# Swapping residues in a nanobody against an archaeal DUF1893 protein

The target is a DUF1893 domain-containing protein from a Thermoprotei archaeon, possibly just one domain of it. The site of interest spans a helix, a loop and a neighbouring strand.

Target sequence: MLKEDLKLAKRILNERKLSLVIVKNGTVLYESSASGIVDLVKAVISLKHKMWESSVADKVVGKAAALLLAYSKVKGVFAEVLSESGLRVLAENNIEFEFKKLVPVILDREKRTVCPFERLTLRVQSPEEAYRILRSLV

Starting nanobody: QVQLVESGGGLVQAEGSLRLSCLVSGDVSNLNNMGWYRQAPGKQREFVARIYPQDVTEYADSVRGRFTISKDNSKKTLYLQMGSLQPEDTAVYYCRLALGRTYWGQGTQVTVSS

Backbone model:
């Protein structure tokens, strides 16, 4: 059930102070404490079709992350911080989602400018195009 | 089989109010990713208001502050409360649901006279 896998992913994210947890059928497929989108890109590359119908808990989901999650055909997403553009991507791709905090944009670590990966995908609308761009950086 | 049926349209004088309803039938557990669109004669269908999970809402600039989108999951109904209506709000209003694919209702006519 989607809700059970997502509950498990959310719990692990919080208890282990991680930034990314991917669960499918009660099994943890991936977890990472690294900040930023690079580990999500690596997870997508290594897991491929295993991500289909999975549930993902992620500390920060902006447009770039949401496009990768849509590319990976995940079933459900929990975001501690979700950007407005990330929300639109998840909704348009029929991904069920929950969030703790909605923000207009994802800022860099020092909160002064828009996150570099968000800028790279600013005008990208296709999940496939986002994957091609983002995978080239890892 | 999912169906959307709009109601509540009609003729109203400028500055008046109307409340549109969209009844959702079929196997739909909640009313996320729904919205209202409108189409005036000779124009393309345009976005009016949208509702997302956790009741996040979005409005076209032309209706912000005058229209309010809401839902009642127990009644499977999406609403559009329209206030301060103007002649340029005259259009057929459509309900939309995104659930695997896009579903549209038949539309309900709203006519605002001066």
């Amino acid at each position: 059930m989607l809700k059970e896998d997502l509950k498990l992913a959310k719990r692990i994210l919080n208890e282990r102070k991680l930034s990314l947890v991917i669960v499918k059928n009660g099994t943890v497929l991936y977890e990472s404490s690294a900040s930023g989108i690079v580990d999500l890109v690596k997870a997508v590359i290594s897991l491929k079709h295993k991500m289909w119908e999975s549930s993902v808990a992620d500390k920060v989901v902006g447009k770039a992350a949401a496009l990768l999650l849509a590319y990976s055909k995940v079933k459900g997403v929990f975001a501690e911080v979700l950007s407005e553009s990330g929300l639109r991507v998840l909704a348009e791709n029929n991904i069920e989602f929950e969030f703790k905090k909605l923000v207009p944009v994802i800022l860099d670590r020092e909160k002064r400018t828009v996150c570099p990966f968000e800028r790279l995908t600013l005008r990208v609308q296709s999940p496939e195009e986002a994957y091609r761009i983002l995978r080239s950086l890892v | 089989q999912v169906q959307l049926v709009e109601s509540g349209g009609g003729l109203v004088q400028a500055e008046g109010s109307l409340r549109l309803s969209c009844l959702v039938s079929g196997d739909v557990s909640n009313l996320n990713n729904m919205g209202w669109y409108r189409q005036a004669p000779g124009k393309q269908r345009e976005f009016v208001a949208r509702i997302y999970p956790q009741d996040v809402t979005e409005y076209a600039d032309s209706v912000r502050g005058r229209f309010t989108i809401s839902k009642d999951n127990s009644k499977k109904t999406l609403y559009l409360q329209m206030g301060s209506l103007q002649p340029e709000d005259t259009a057929v209003y459509y309900c939309r649901l995104a659930l695997g694919r896009t579903y549209w209702g038949q539309g309900t006519q709203v006519t605002v006279s001066s």

Residues are numbered sequentially along each chain, without an antibody numbering scheme. On the target, the helix contributes L87, R88, A91 and E92, the loop N94, and the strand region E96, F97, E98, F99 and L102.

Every structure and binding outcome here came from a model's predictions, and none from an experiment. A script chose the swaps, and each mutant was built on and compared with the incumbent, the best design so far.

## A98P

The binder's A98, in CDR3, had no contacts to assign, because the model could not place the starting nanobody with confidence.

With proline there, the design was more likely to bind, by the model, and became the incumbent. P98 only grazed target N94, so any benefit may have come from stiffening the loop.

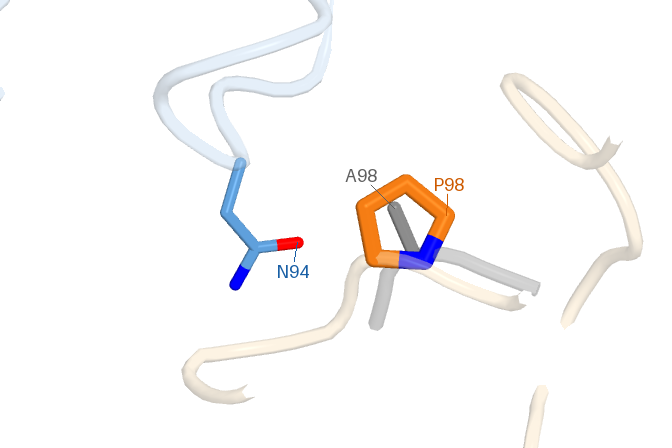
A98P beside target N94, with the old side chain in gray, the new one in orange and the target in blue. These views use one predicted model apiece and draw its polar contacts as dashes; only those that persist from model to model count as bonds in the text.

## N30W + Y52F + P53F

In CDR1, binder N30 brushed target E96. In CDR2, Y52 lay against the target's L87 and A91, and P53 against its F97.

The model rated this mutant far less likely to bind and found no reliable placement for it. Two large rings in place of small residues may have crowded the interface, though the lost tyrosine hydroxyl could also have mattered.

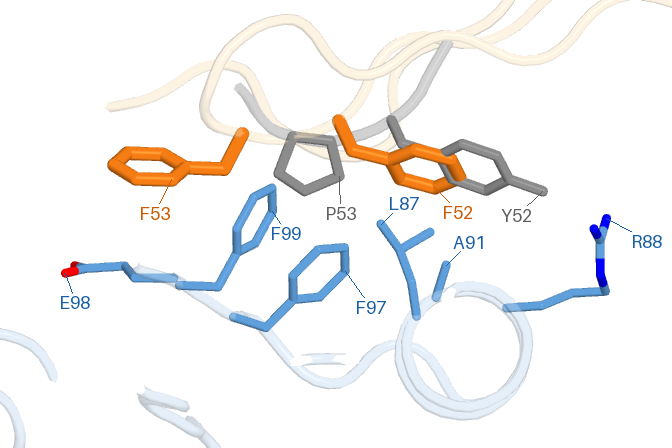
Y52F + P53F with target L87, A91, F97 and nearby residues.

## T102D

Binder T102, in CDR3, had no consistent contact with the target.

The predicted chance of binding stayed about the same, so the incumbent remained. Aspartate made no lasting contact either, which probably left its charge little to act on.

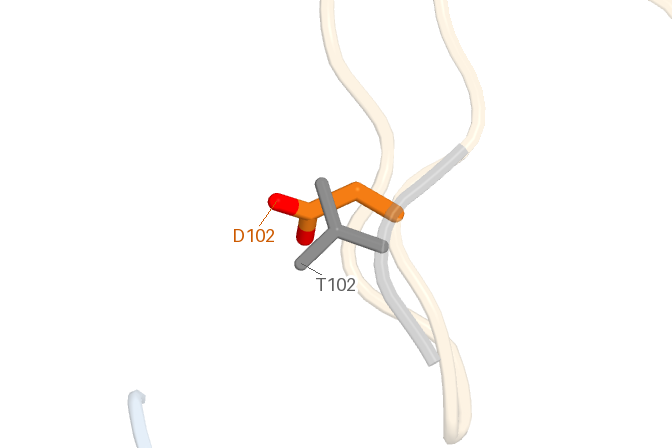
T102D, with no target residue near enough to draw.

## S29Y + D55G + T102D

None of the binder's S29 (CDR1), D55 (CDR2) and T102 (CDR3) steadily touched the target.

This mutant was about as likely to bind as the incumbent, by the model, and was set aside. The replacements also stayed out of contact, which may explain why such different chemistry had so little effect.

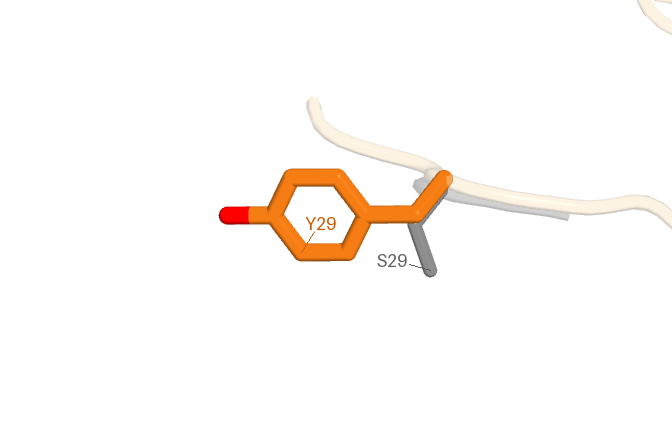
S29Y, with no target residue in drawing range.

## D55G + P98G + L99Y

Binder D55 was clear of the target, while P98 and L99 in CDR3 each skimmed target N94.

The model judged the combination far more likely to bind, and all three swaps were carried forward. G55 remained out of contact, G98 grazed target N94, and Y99 lightly touched both N94 and E96. The clearer changes came elsewhere: binder N33 gained a hydrogen bond to the backbone of target A91, and binder R96 and T102 each gained one to N94.

Glycine's flexibility may have let CDR3 settle around that asparagine, whose amide can both donate and accept hydrogen bonds. No single swap can take the credit, although D55G had made no evident difference in its earlier combination.

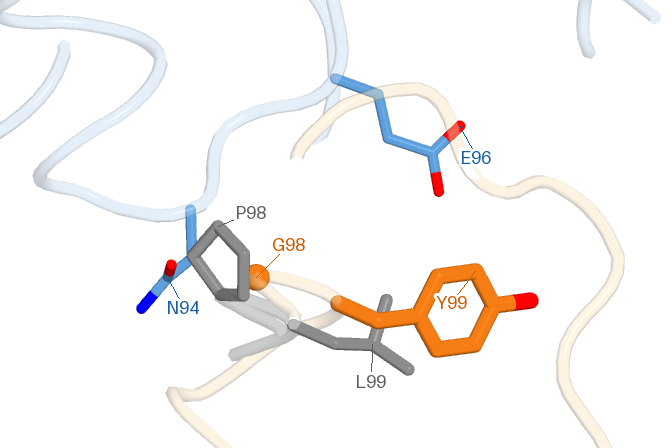
L99Y + P98G near target N94 and E96, with the old binder overlaid on the new pose.

## P53W + R101N + T102H

Binder P53 rested on target F97. In CDR3, R101 brushed target N94 and T102 hydrogen-bonded to it.

Binding became far less likely, by the model, and no dependable pose emerged. Tryptophan may have been too large for proline's place, or the CDR3 swaps may have disturbed the bonding around N94.

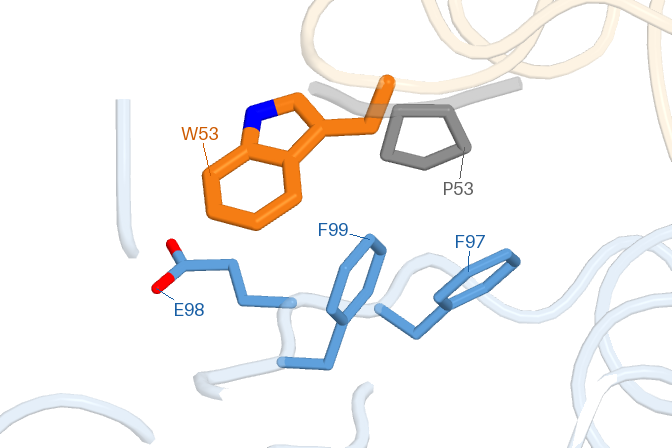
P53W near target E98, F97 and F99, with the mutant overlaid on the incumbent's pose.

## Y52F + P53E + G100Y

The binder's Y52 covered target L87 and A91, P53 met target F97, and G100 in CDR3 just reached target N94.

The model could not confidently position this mutant and considered it far less likely to bind. Glutamate's charge would be a poor partner for a phenylalanine ring, but either of the other swaps could have contributed.

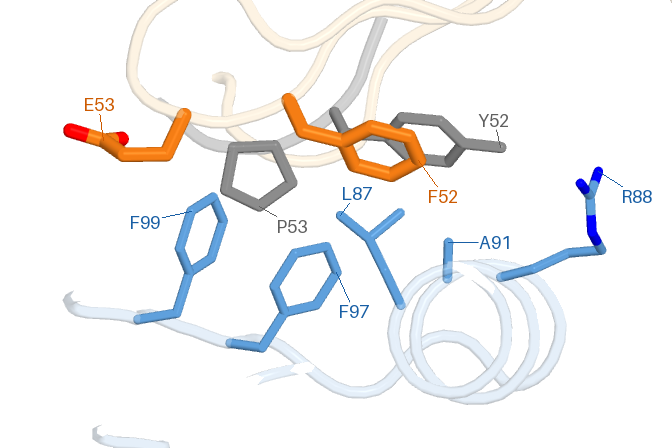
Y52F + P53E with target L87, A91, F97 and their neighbours.

## G98Y + R101Y

Binder G98 and R101 both made only glancing contact with target N94.

The pair left the design far less likely to bind, by the model, with its placement uncertain. Such faint contacts explain little, though tyrosine at 98 might have prevented a loop shape that glycine allowed.

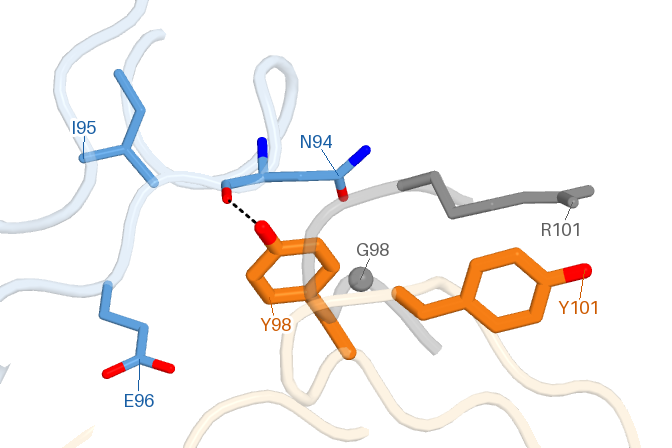
G98Y + R101Y near target N94, I95 and E96.

## N33Y + G100R + T102G

Binder N33, in CDR1, pressed against target A91 and hydrogen-bonded to its backbone. G100 skimmed target N94, and T102 hydrogen-bonded to it.

The modelled likelihood of binding fell sharply, and no trustworthy pose remained. Tyrosine would struggle to reproduce asparagine's short reach to the backbone, and glycine has no side chain to offer N94, so both bonds were plausibly lost.

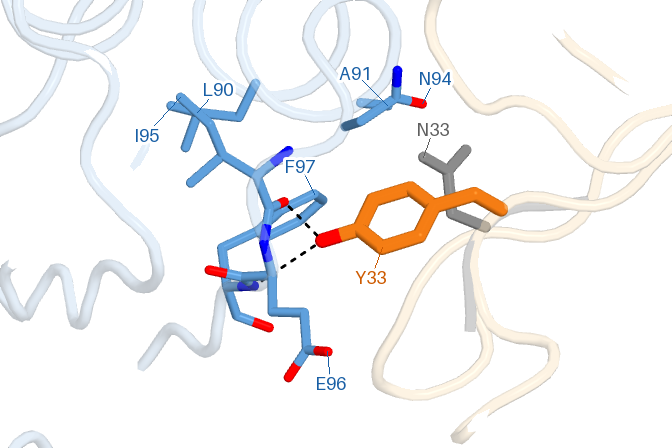
N33Y among target residues including L90, A91 and N94.

## V56I + G98M + T102M

Binder V56, in CDR2, nestled against target F99 and L102. G98 grazed target N94, while T102 hydrogen-bonded to it.

This mutant was far less likely to bind, by the model, although it still had a defined pose. I56 additionally reached target L87, M98 leaned on N94, and binder G100 gained a backbone hydrogen bond to N94. However, M102 had no steady contact, and binder R96 lost its bond to N94. The added packing apparently could not make up for the disrupted side-chain bonds.

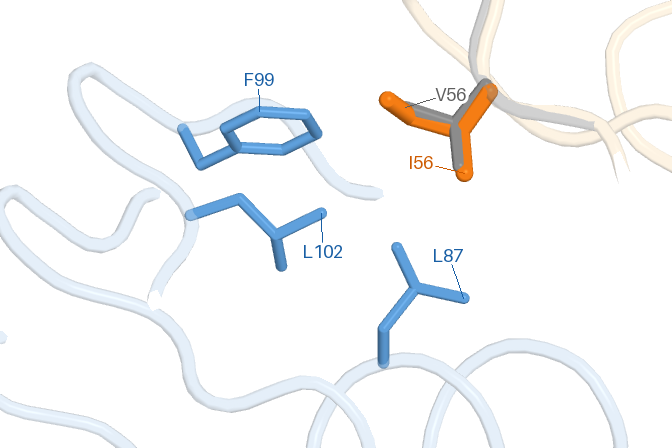
V56I against target L87, F99 and L102.

## R96L + T102D

The binder's R96 and T102, both in CDR3, each hydrogen-bonded to target N94.

By the model, this mutant was more likely to bind, and it took over as incumbent. L96 made no steady target contact, D102 kept a hydrogen bond to N94, and binder V56 extended its packing to target L87.

A carboxylate is a good acceptor for an asparagine amide, so aspartate may have suited this position now that it reached N94. Earlier, out of contact, T102D had changed little. Removing the arginine may also have helped, but the two effects were not separated.

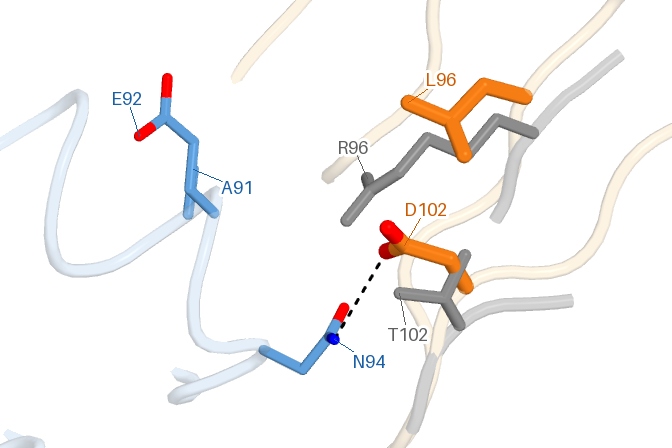
R96L + T102D near target A91, E92 and N94.

## Q54V

Binder Q54, in CDR2, lay against target F99 and hydrogen-bonded to its backbone.

This one swap made binding far less likely, by the model, and left the pose unresolved. Valine is shorter and has no side-chain amide, so the reach and hydrogen bonding of glutamine were probably important.

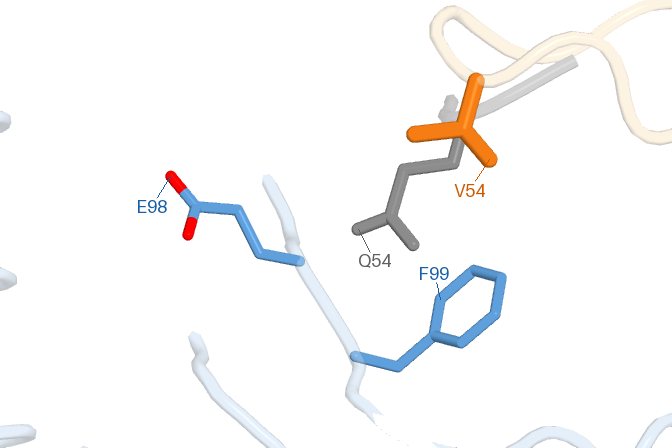
Q54V near target E98 and F99, with the mutant superimposed on the incumbent's pose.

## N30S + V56Y + D102I

Binder N30 brushed target E96, V56 sat against target L87, F99 and L102, and D102 hydrogen-bonded to target N94.

The model found the mutant far less likely to bind and could not settle on a placement. Isoleucine's side chain cannot hydrogen-bond, and tyrosine may have overfilled valine's hydrophobic niche.

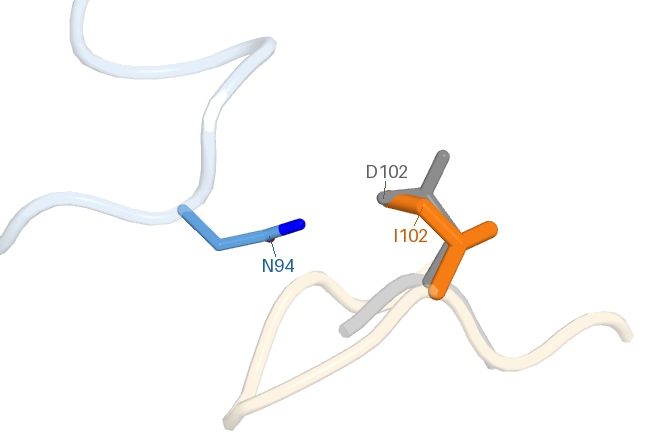
D102I beside target N94, with the mutant laid over the incumbent's pose.

## N30A + P53T

Binder N30 lightly touched target E96, and P53 packed against target F97.

Predicted binding was far less likely, with no convincing pose. Even modestly sized threonine may have failed to supply proline's rigidity and nonpolar ring, though N30A could share the blame.

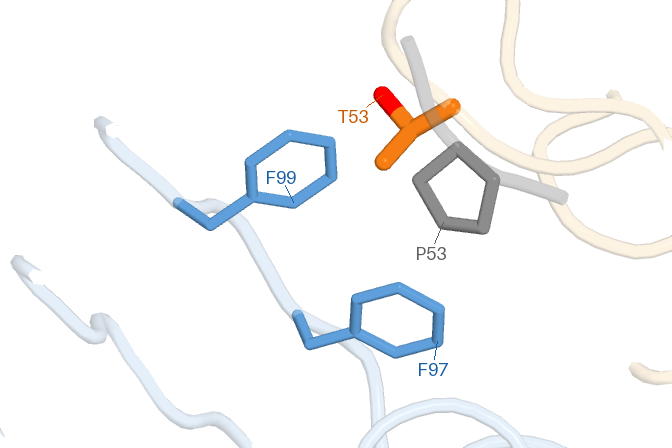
P53T near target F97 and F99.

## R50M

Binder R50, in CDR2, only skirted target A91 and E92.

Methionine made the design far less likely to bind, by the model, and the pose became unreliable. The light contacts do not account for so large a drop. Arginine may have offered longer-range attraction to E92 or supported the binder's own loops.

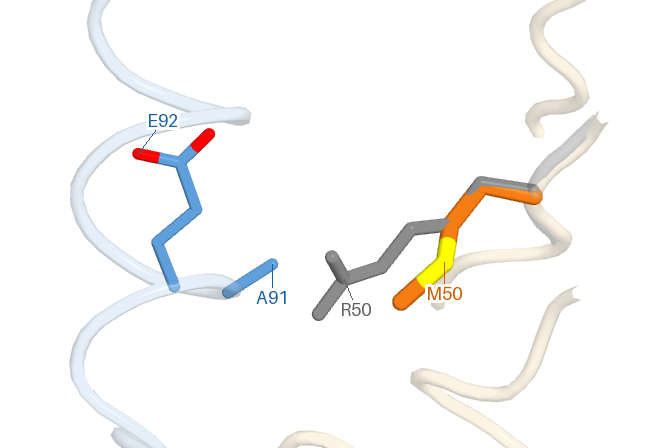
R50M near target A91 and E92, with the mutant overlaid on the incumbent's pose.

## What this target wants

The best design was the R96L + T102D mutant, which differed from the start by D55G + R96L + A98G + L99Y + T102D. By the model, it was far more likely to bind than the starting nanobody, and its interface was predicted with confidence.

Final sequence: QVQLVESGGGLVQAEGSLRLSCLVSGDVSNLNNMGWYRQAPGKQREFVARIYPQGVTEYADSVRGRFTISKDNSKKTLYLQMGSLQPEDTAVYYCLLGYGRDYWGQGTQVTVSS

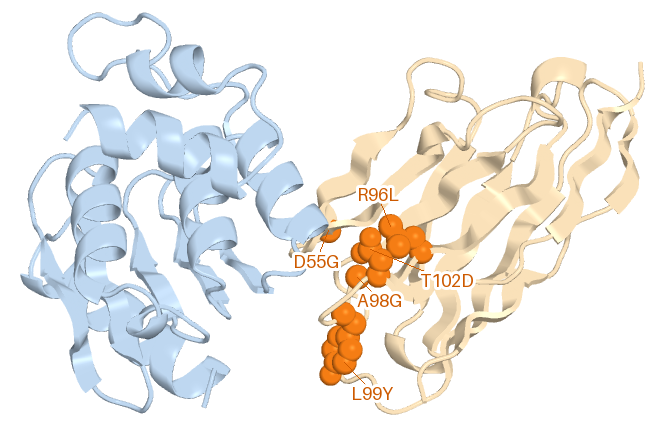
The final complex, with the target in pale blue, the binder in pale orange and side chains that differ from the start as orange spheres.

The predictions favored a CDR2 fitted closely to the target's hydrophobic surface: aromatic Y52 on target L87 and A91, compact P53 on target F97, and small, nonpolar V56 on target L87, F99 and L102. Polar side chains anchored the fit. Binder N33 and Q54 offered amides to the backbones of target A91 and F99, respectively, while binder E58 formed a salt bridge with target R88, a pairing no swap tested. In CDR3, the model favored a hydrogen-bonding residue at 102 for target N94, in a loop with glycines at 98 and 100.

The clearest swaps to avoid were the binder's Q54V and R50M, each strongly disfavored on its own. The predictions also argued against replacing binder P53, adding bulk at 33 or 56, putting large side chains in place of the CDR3 glycines, or making 102 nonpolar, although those changes were only ever tested alongside others.